Interviewer: How does a small helical binder grip a surface where greasy side chains lie among so many charged ones? The target is a bacterial DUF3175 domain-containing protein.

Target sequence: MEHDVFKKGSPTAIARSLKRSAEHSHRRKSDPYRSAMSMLVFYINRAGRNLTAARKRKLEAAKGELRRAFGREPG

Starting minibinder, 85 residues: QNARELKRRIISELRSVVAFVSSLIRKASPETARKLRSIREDAEDLVGAVLEEEDPEELERMYRQVAEALENSRSEAIRLFRNDQ

Structure prediction before any mutation:
């Protein structure tokens, strides 16, 4: 399920999968970006101390890729 | 039925962390400030997610998730700032 999403091999793959999941959710929100980003942030915080440094860096990078995927580039 | 109050409380706690982290950013080295800004960005994204949520049961679940995230964010911000010395 969503657990497999966070184990994908690259930040881009993770972001793409989260975007797809948020856009196809039966709970439809007016802004799927917020749904996708909150899932990522909550996962990082829940997994917490159990994440290796490498995995944490990958998940943090996925935040940037998710913003790009939704057209939310800074500045 | 306390969904509106719960939403307000969650947002207040998130914005309190934003303000706290912002005060640390002002005193931090550029490298540490960049890391602290990432913590602040997470909190700001969560404000948006909470504002959009209307389901009381989901807001109760989010409150627990936010509480966990805020504890982690506060602890990490303090650690980063102490190490900046």
């Amino acid at each position: 399920m969503e657990h497999d999403v966070f184990k994908k091999g690259s930040p881009t793959a993770i972001a793409r999968s989260l975007k797809r999941s948020a856009e196809h959710s039966h709970r439809r929100k007016s802004d799927p970006y917020r749904s996708a980003m909150s899932m990522l942030v909550f996962y990082i915080n829940r997994a917490g101390r159990n994440l290796t440094a490498a995995r944490k860096r990958k998940l943090e990078a996925a935040k940037g890729e998710l913003r790009r995927a939704f057209g939310r580039e800074p500045g | 039925q306390n969904a509106r109050e719960l939403k307000r409380r969650i947002i207040s706690e998130l914005r309190s962390v934003v303000a706290f982290v912002s005060s640390l950013i002002r005193k931090a080295s550029p490298e540490t400030a960049r890391k602290l800004r990432s913590i602040r960005e997470d909190a700001e994204d969560l404000v948006g997610a909470v504002l959009e949520e209307e389901d009381p049961e989901e807001l109760e679940r989010m409150y627990r998730q936010v509480a966990e995230a805020l504890e982690n964010s506060r602890s990490e911000a303090i650690r980063l700032f102490r190490n900046d010395q």

Designer: It has to suit both. The target's M37, V41 and F42 form a helical hydrophobic patch, bordered by basic residues such as R27, R34, R46, K63 and R67. The binder meets this site mainly with its second and third helices. All structures and outcomes here are computed, with each effect based on a predicted interface rather than a measurement.

Interviewer: What happens with E58→Q/M62→I on the binder's third helix?

Designer: E58 rests against the target's R27, and M62 grazes its F42. The variant ranks worse, with no reliable placement on the target. Removing an acid near arginine may hurt, but isoleucine could also be responsible.

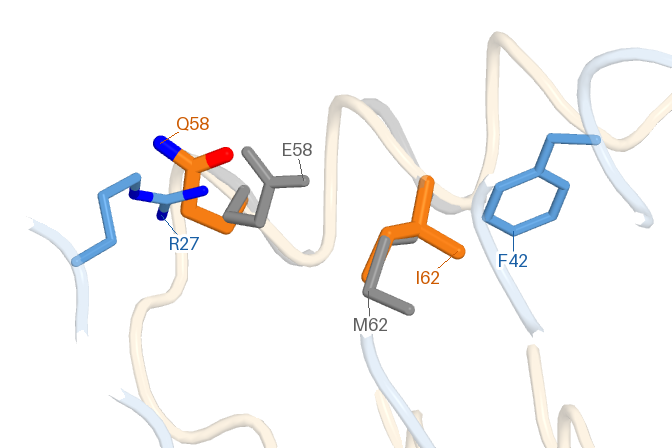
E58→Q/M62→I overlaid on the earlier pose near R27 and F42, with old side chains gray, new ones orange and target residues blue. These views use one predicted model apiece and draw its polar contacts as dashes; the discussion ignores those that don't recur across predictions.

Interviewer: And L46→A/A49→G/E52→S/N72→D?

Designer: On the second helix, L46 packs against the target's S38, V41 and F42, A49 brushes R34 and S38, and E52 hydrogen-bonds to S30 and the D31 backbone. N72, on the third, hydrogen-bonds to target N45. This ranks far worse, and its pose is uncertain. Lost packing and a helix-loosening glycine are plausible, inseparable causes.

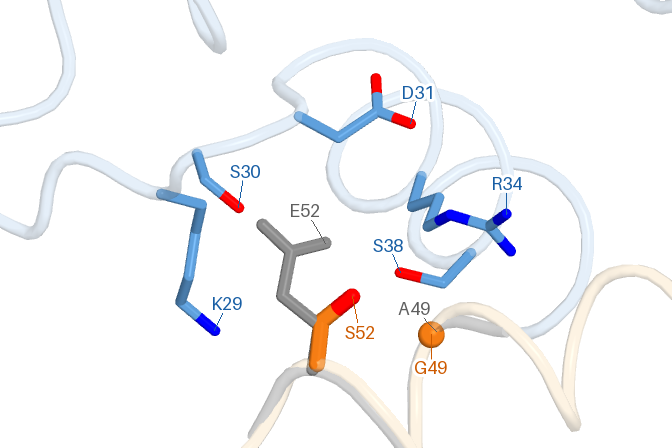
E52→S and A49→G overlaid on the earlier pose near target S30, D31, R34 and S38.

Interviewer: What about A49→H/L51→K?

Designer: A49 lies just within reach of the target, while nearby L51 makes no consistent contact. Predicted binding is much weaker, leaving no trustworthy pose to inspect.

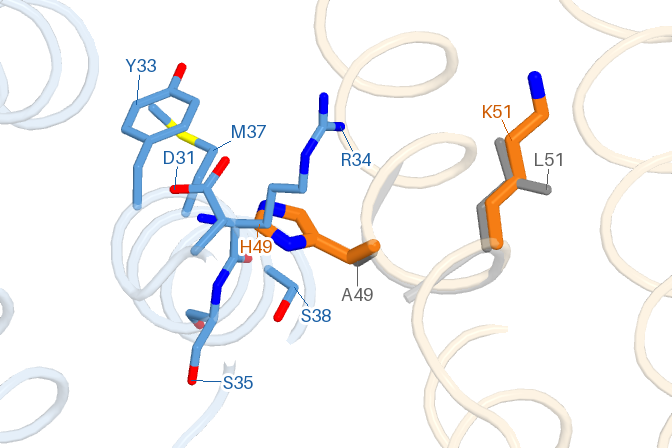
A49→H/L51→K overlaid on the earlier pose near target R34 and S38.

Interviewer: And A49→H alone?

Designer: The same alanine beside target R34 and S38 is replaced, and the design again ranks far worse, without a settled pose. Histidine is therefore enough to do the damage, perhaps because its ring needs more room.

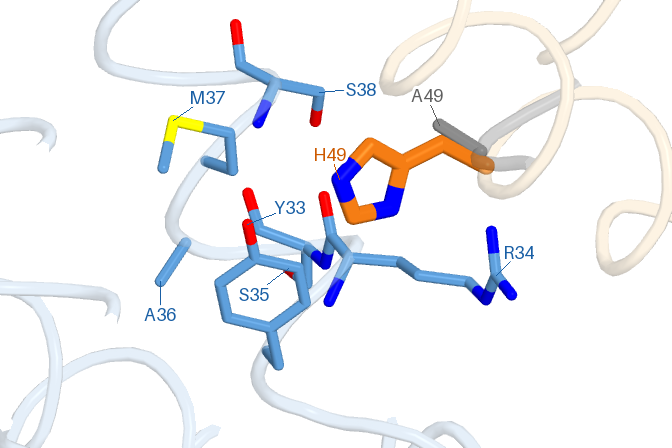
A49→H overlaid on the earlier pose near target R34, S35 and S38.

Interviewer: How does L46→T fare?

Designer: The leucine covers the target's S38, V41 and F42. Threonine ranks far worse, and the model cannot place the binder confidently. A shorter, polar side chain probably covers this patch poorly.

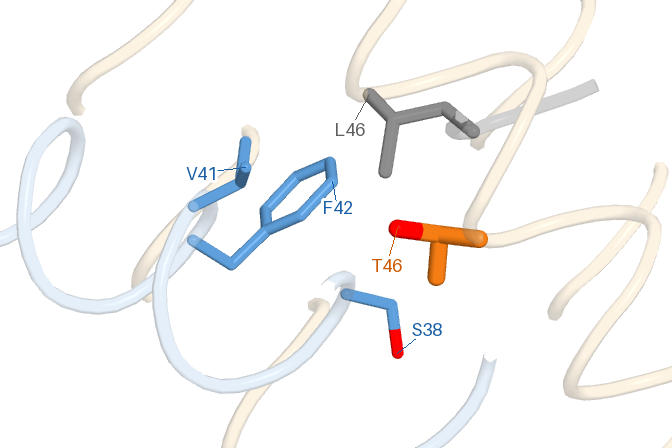
L46→T beside target S38, V41 and F42.

Interviewer: What does A69→E do?

Designer: A69, on the third helix, sits against target N45. The variant is predicted to bind much more weakly and has no dependable pose. Burying a carboxylate beside the hydrophobic patch may be costly.

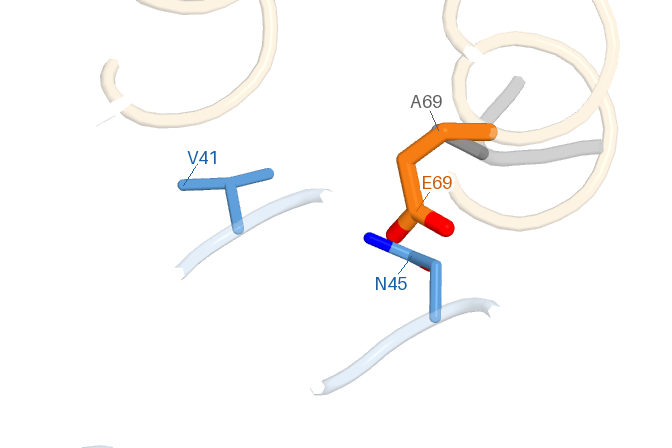
A69→E overlaid on the earlier pose near target V41 and N45.

Interviewer: And E58→Y/M62→Y?

Designer: These residues meet target R27 and, lightly, F42. The tyrosine pair ranks far worse, with the docking unresolved. The rings may crowd the interface, though both variants here also remove the acid near R27.

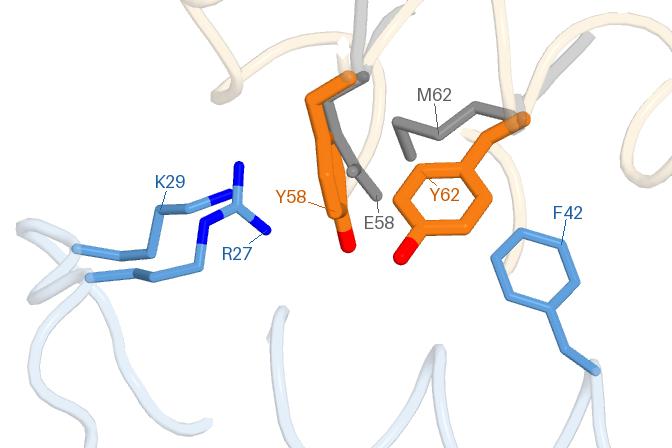
E58→Y/M62→Y overlaid on the earlier pose near target R27, K29 and F42.

Interviewer: What comes of D42→E/E52→N?

Designer: Binder D42, on the second helix, touches target V41 and forms a salt bridge with K63, close to the like-charged E60. E52 holds the S30–D31 loop. The pair ranks far worse and yields no convincing pose. Altered reach at either site could matter.

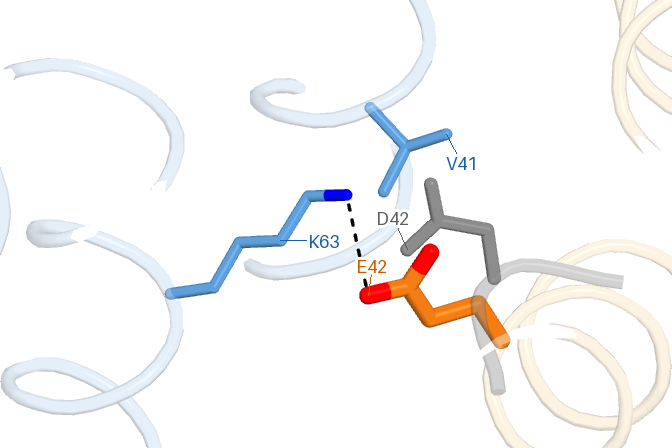
D42→E beside target V41 and K63.

Interviewer: Take L46→M/E52→K/E53→W/N72→W.

Designer: L46 covers the patch, E52 and N72 supply hydrogen bonds, and the binder's loop residue E53 pairs with target K29. Much weaker binding is predicted, with no clear arrangement. Reversing one charge and removing another probably suits this basic surface badly, but no change is isolated.

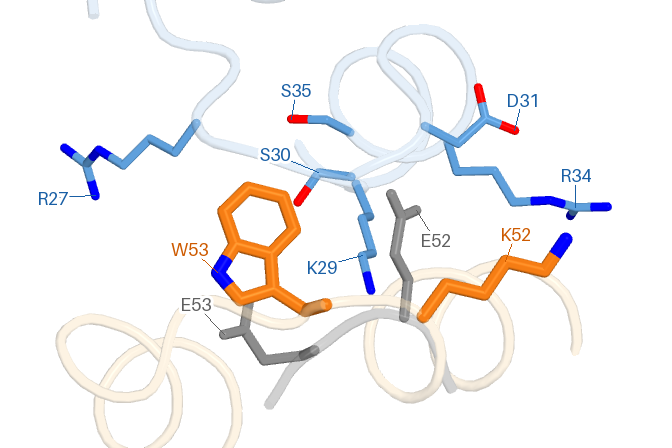
E52→K and E53→W near target R27, K29, D31 and R34.

Interviewer: What about A69→V?

Designer: That is the alanine against target N45. Valine ranks far better, making this the current lead. It keeps N45 and reaches F42, although binder E68 loses its packing on R46 and N72 its hydrogen bond to the N45 backbone. A compact hydrophobic group seems to fill space where glutamate's charge is unwelcome.

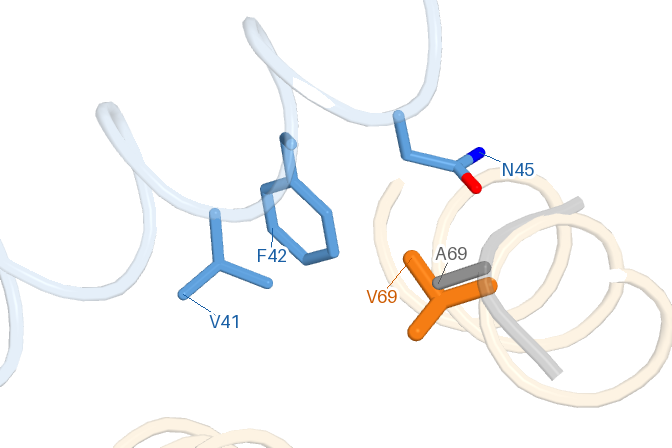
A69→V beside target V41, F42 and N45.

Interviewer: With V69 in place, what does D45→L/E71→R do?

Designer: In the current lead, second-helix D45 hydrogen-bonds to target Y33, touches M37 and pairs with R67. E71, on the third helix, has no stable contact. The variant is predicted to bind more tightly, and both changes carry forward. L45 lies against R34, M37 and S38, E52 gains a salt bridge to R34, and the lost E68 and N72 contacts return, while L46 leaves V41. Hydrophobic packing may outweigh the surrendered polar bonds. R71 stays unengaged, but its contribution isn't separately tested.

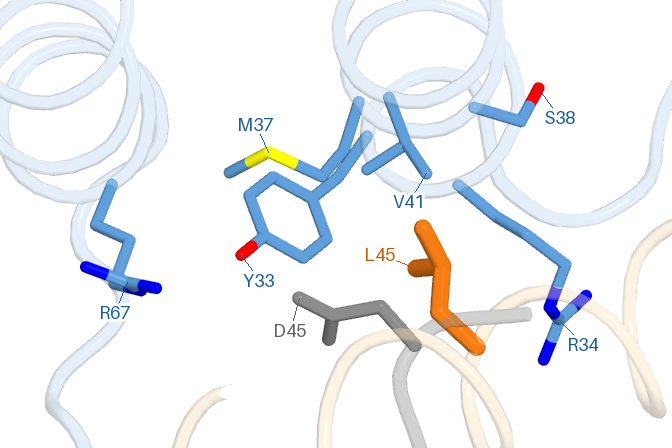
D45→L among target Y33, R34, M37, S38 and R67.

Interviewer: And L46→A/E53→Q?

Designer: L46 now contacts target S38 and F42, while E53 pairs with R27 and K29. Against the current lead, this ranks far worse and lacks a credible pose. Shrinking the leucine and neutralizing the acid could each contribute.

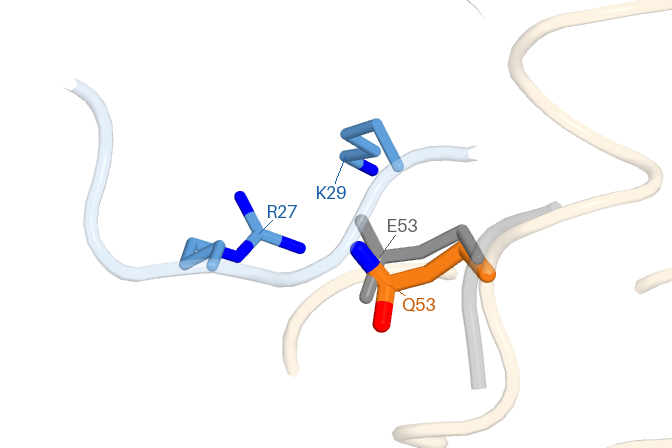
E53→Q overlaid on the earlier pose near target R27 and K29.

Interviewer: How does A49→H behave in this background?

Designer: Here the alanine packs against target R34. The variant ranks worse, though it keeps a defined pose. Histidine hydrogen-bonds to S38 and touches F42, while E52 loses its bond to S30. The contacts don't fully explain the decline, but crowding would fit all the histidine variants.

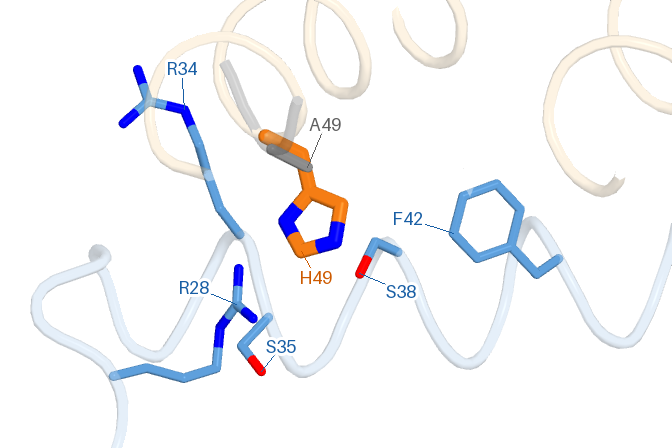
A49→H near target R34, S38 and F42.

Interviewer: What about N83→A?

Designer: N83, near the binder's C terminus, makes no lasting target contact. The ranking is essentially unchanged, so the current lead stands. Alanine is equally uninvolved.

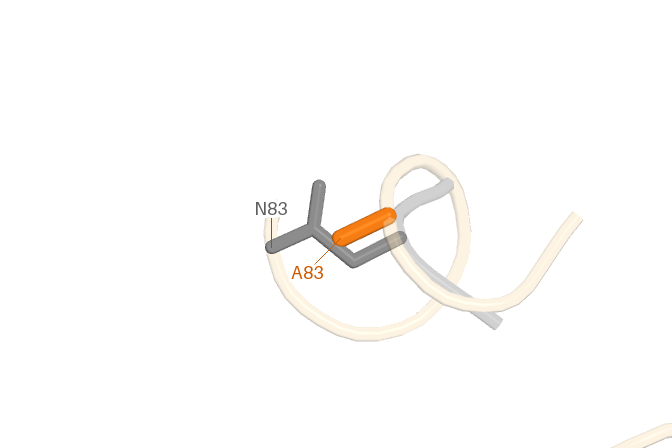
N83→A, with no target residue close enough to draw.

Interviewer: And E41→K/L46→I?

Designer: Second-helix E41 forms a salt bridge with target R67, and L46 meets S38 and F42. The result ranks far worse, with the binder's position in doubt. Lysine could repel R67, and isoleucine's branching may fit less well.

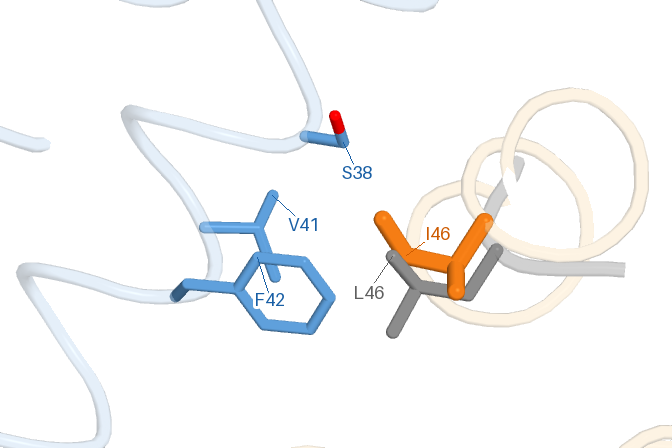
L46→I overlaid on the earlier pose near target S38, V41 and F42.

Interviewer: What happens with G48→E/Q65→E/E68→I/R74→Y?

Designer: G48, on the second helix, skims target R34. On the third, Q65 contacts F42, E68 packs and pairs with R46, and R74 has no regular partner. The variant ranks better and becomes the current lead. E48 packs against R34, E65 keeps F42 and takes over the R46 salt bridge, and I68 rests on N45 and R46. Y74 remains unengaged. E52 trades its S30 hydrogen bond for packing, A49 leaves R34, and E53 releases K29. Moving the acid while adding hydrophobic contact may help, but the changes share the credit.

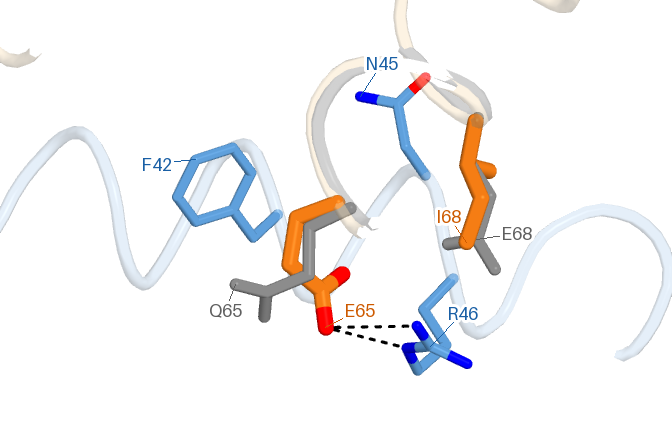
Q65→E and E68→I beside target F42, N45 and R46.

Interviewer: Which design is best overall?

Designer: That one, carrying D45→L/G48→E/Q65→E/E68→I/A69→V/E71→R/R74→Y. It ranks far better than the start, with a confidently predicted interface.

Final sequence: QNARELKRRIISELRSVVAFVSSLIRKASPETARKLRSIREDAELLVEAVLEEEDPEELERMYREVAIVLRNSYSEAIRLFRNDQ

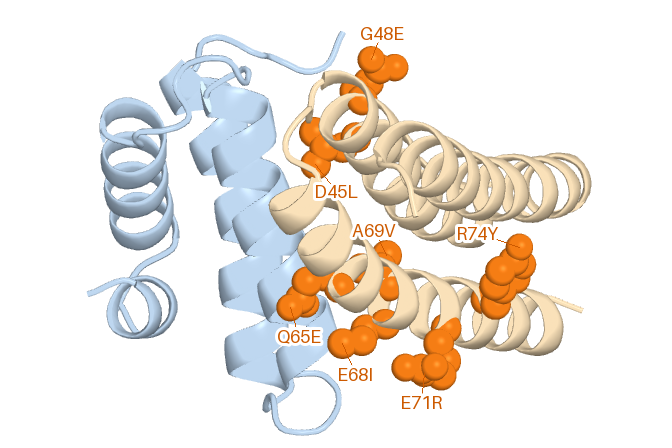
The final complex, with the target pale blue, the binder pale orange and changed side chains as orange spheres.

Interviewer: So what does this target want from a binder?

Designer: The predictions favor a hydrophobic center ringed by acids. Binder L46, V66 and V69 cover target F42, L45 covers M37, and I68 meets N45 and R46, beside hydrogen-bonding N72. Around them, binder E41 pairs with R67, D42 with K63, E52 with R34, E53 and D55 with R27, and E65 with R46.

The clearest evidence, from single changes, supports valine at binder position 69 and argues against glutamate there, threonine at 46 and histidine at 49. Combined changes suggest, less firmly, keeping leucine rather than other hydrophobic residues at 46, avoiding paired tyrosines at 58 and 62, and not neutralizing or reversing the acids at 41, 52, 53 and 58.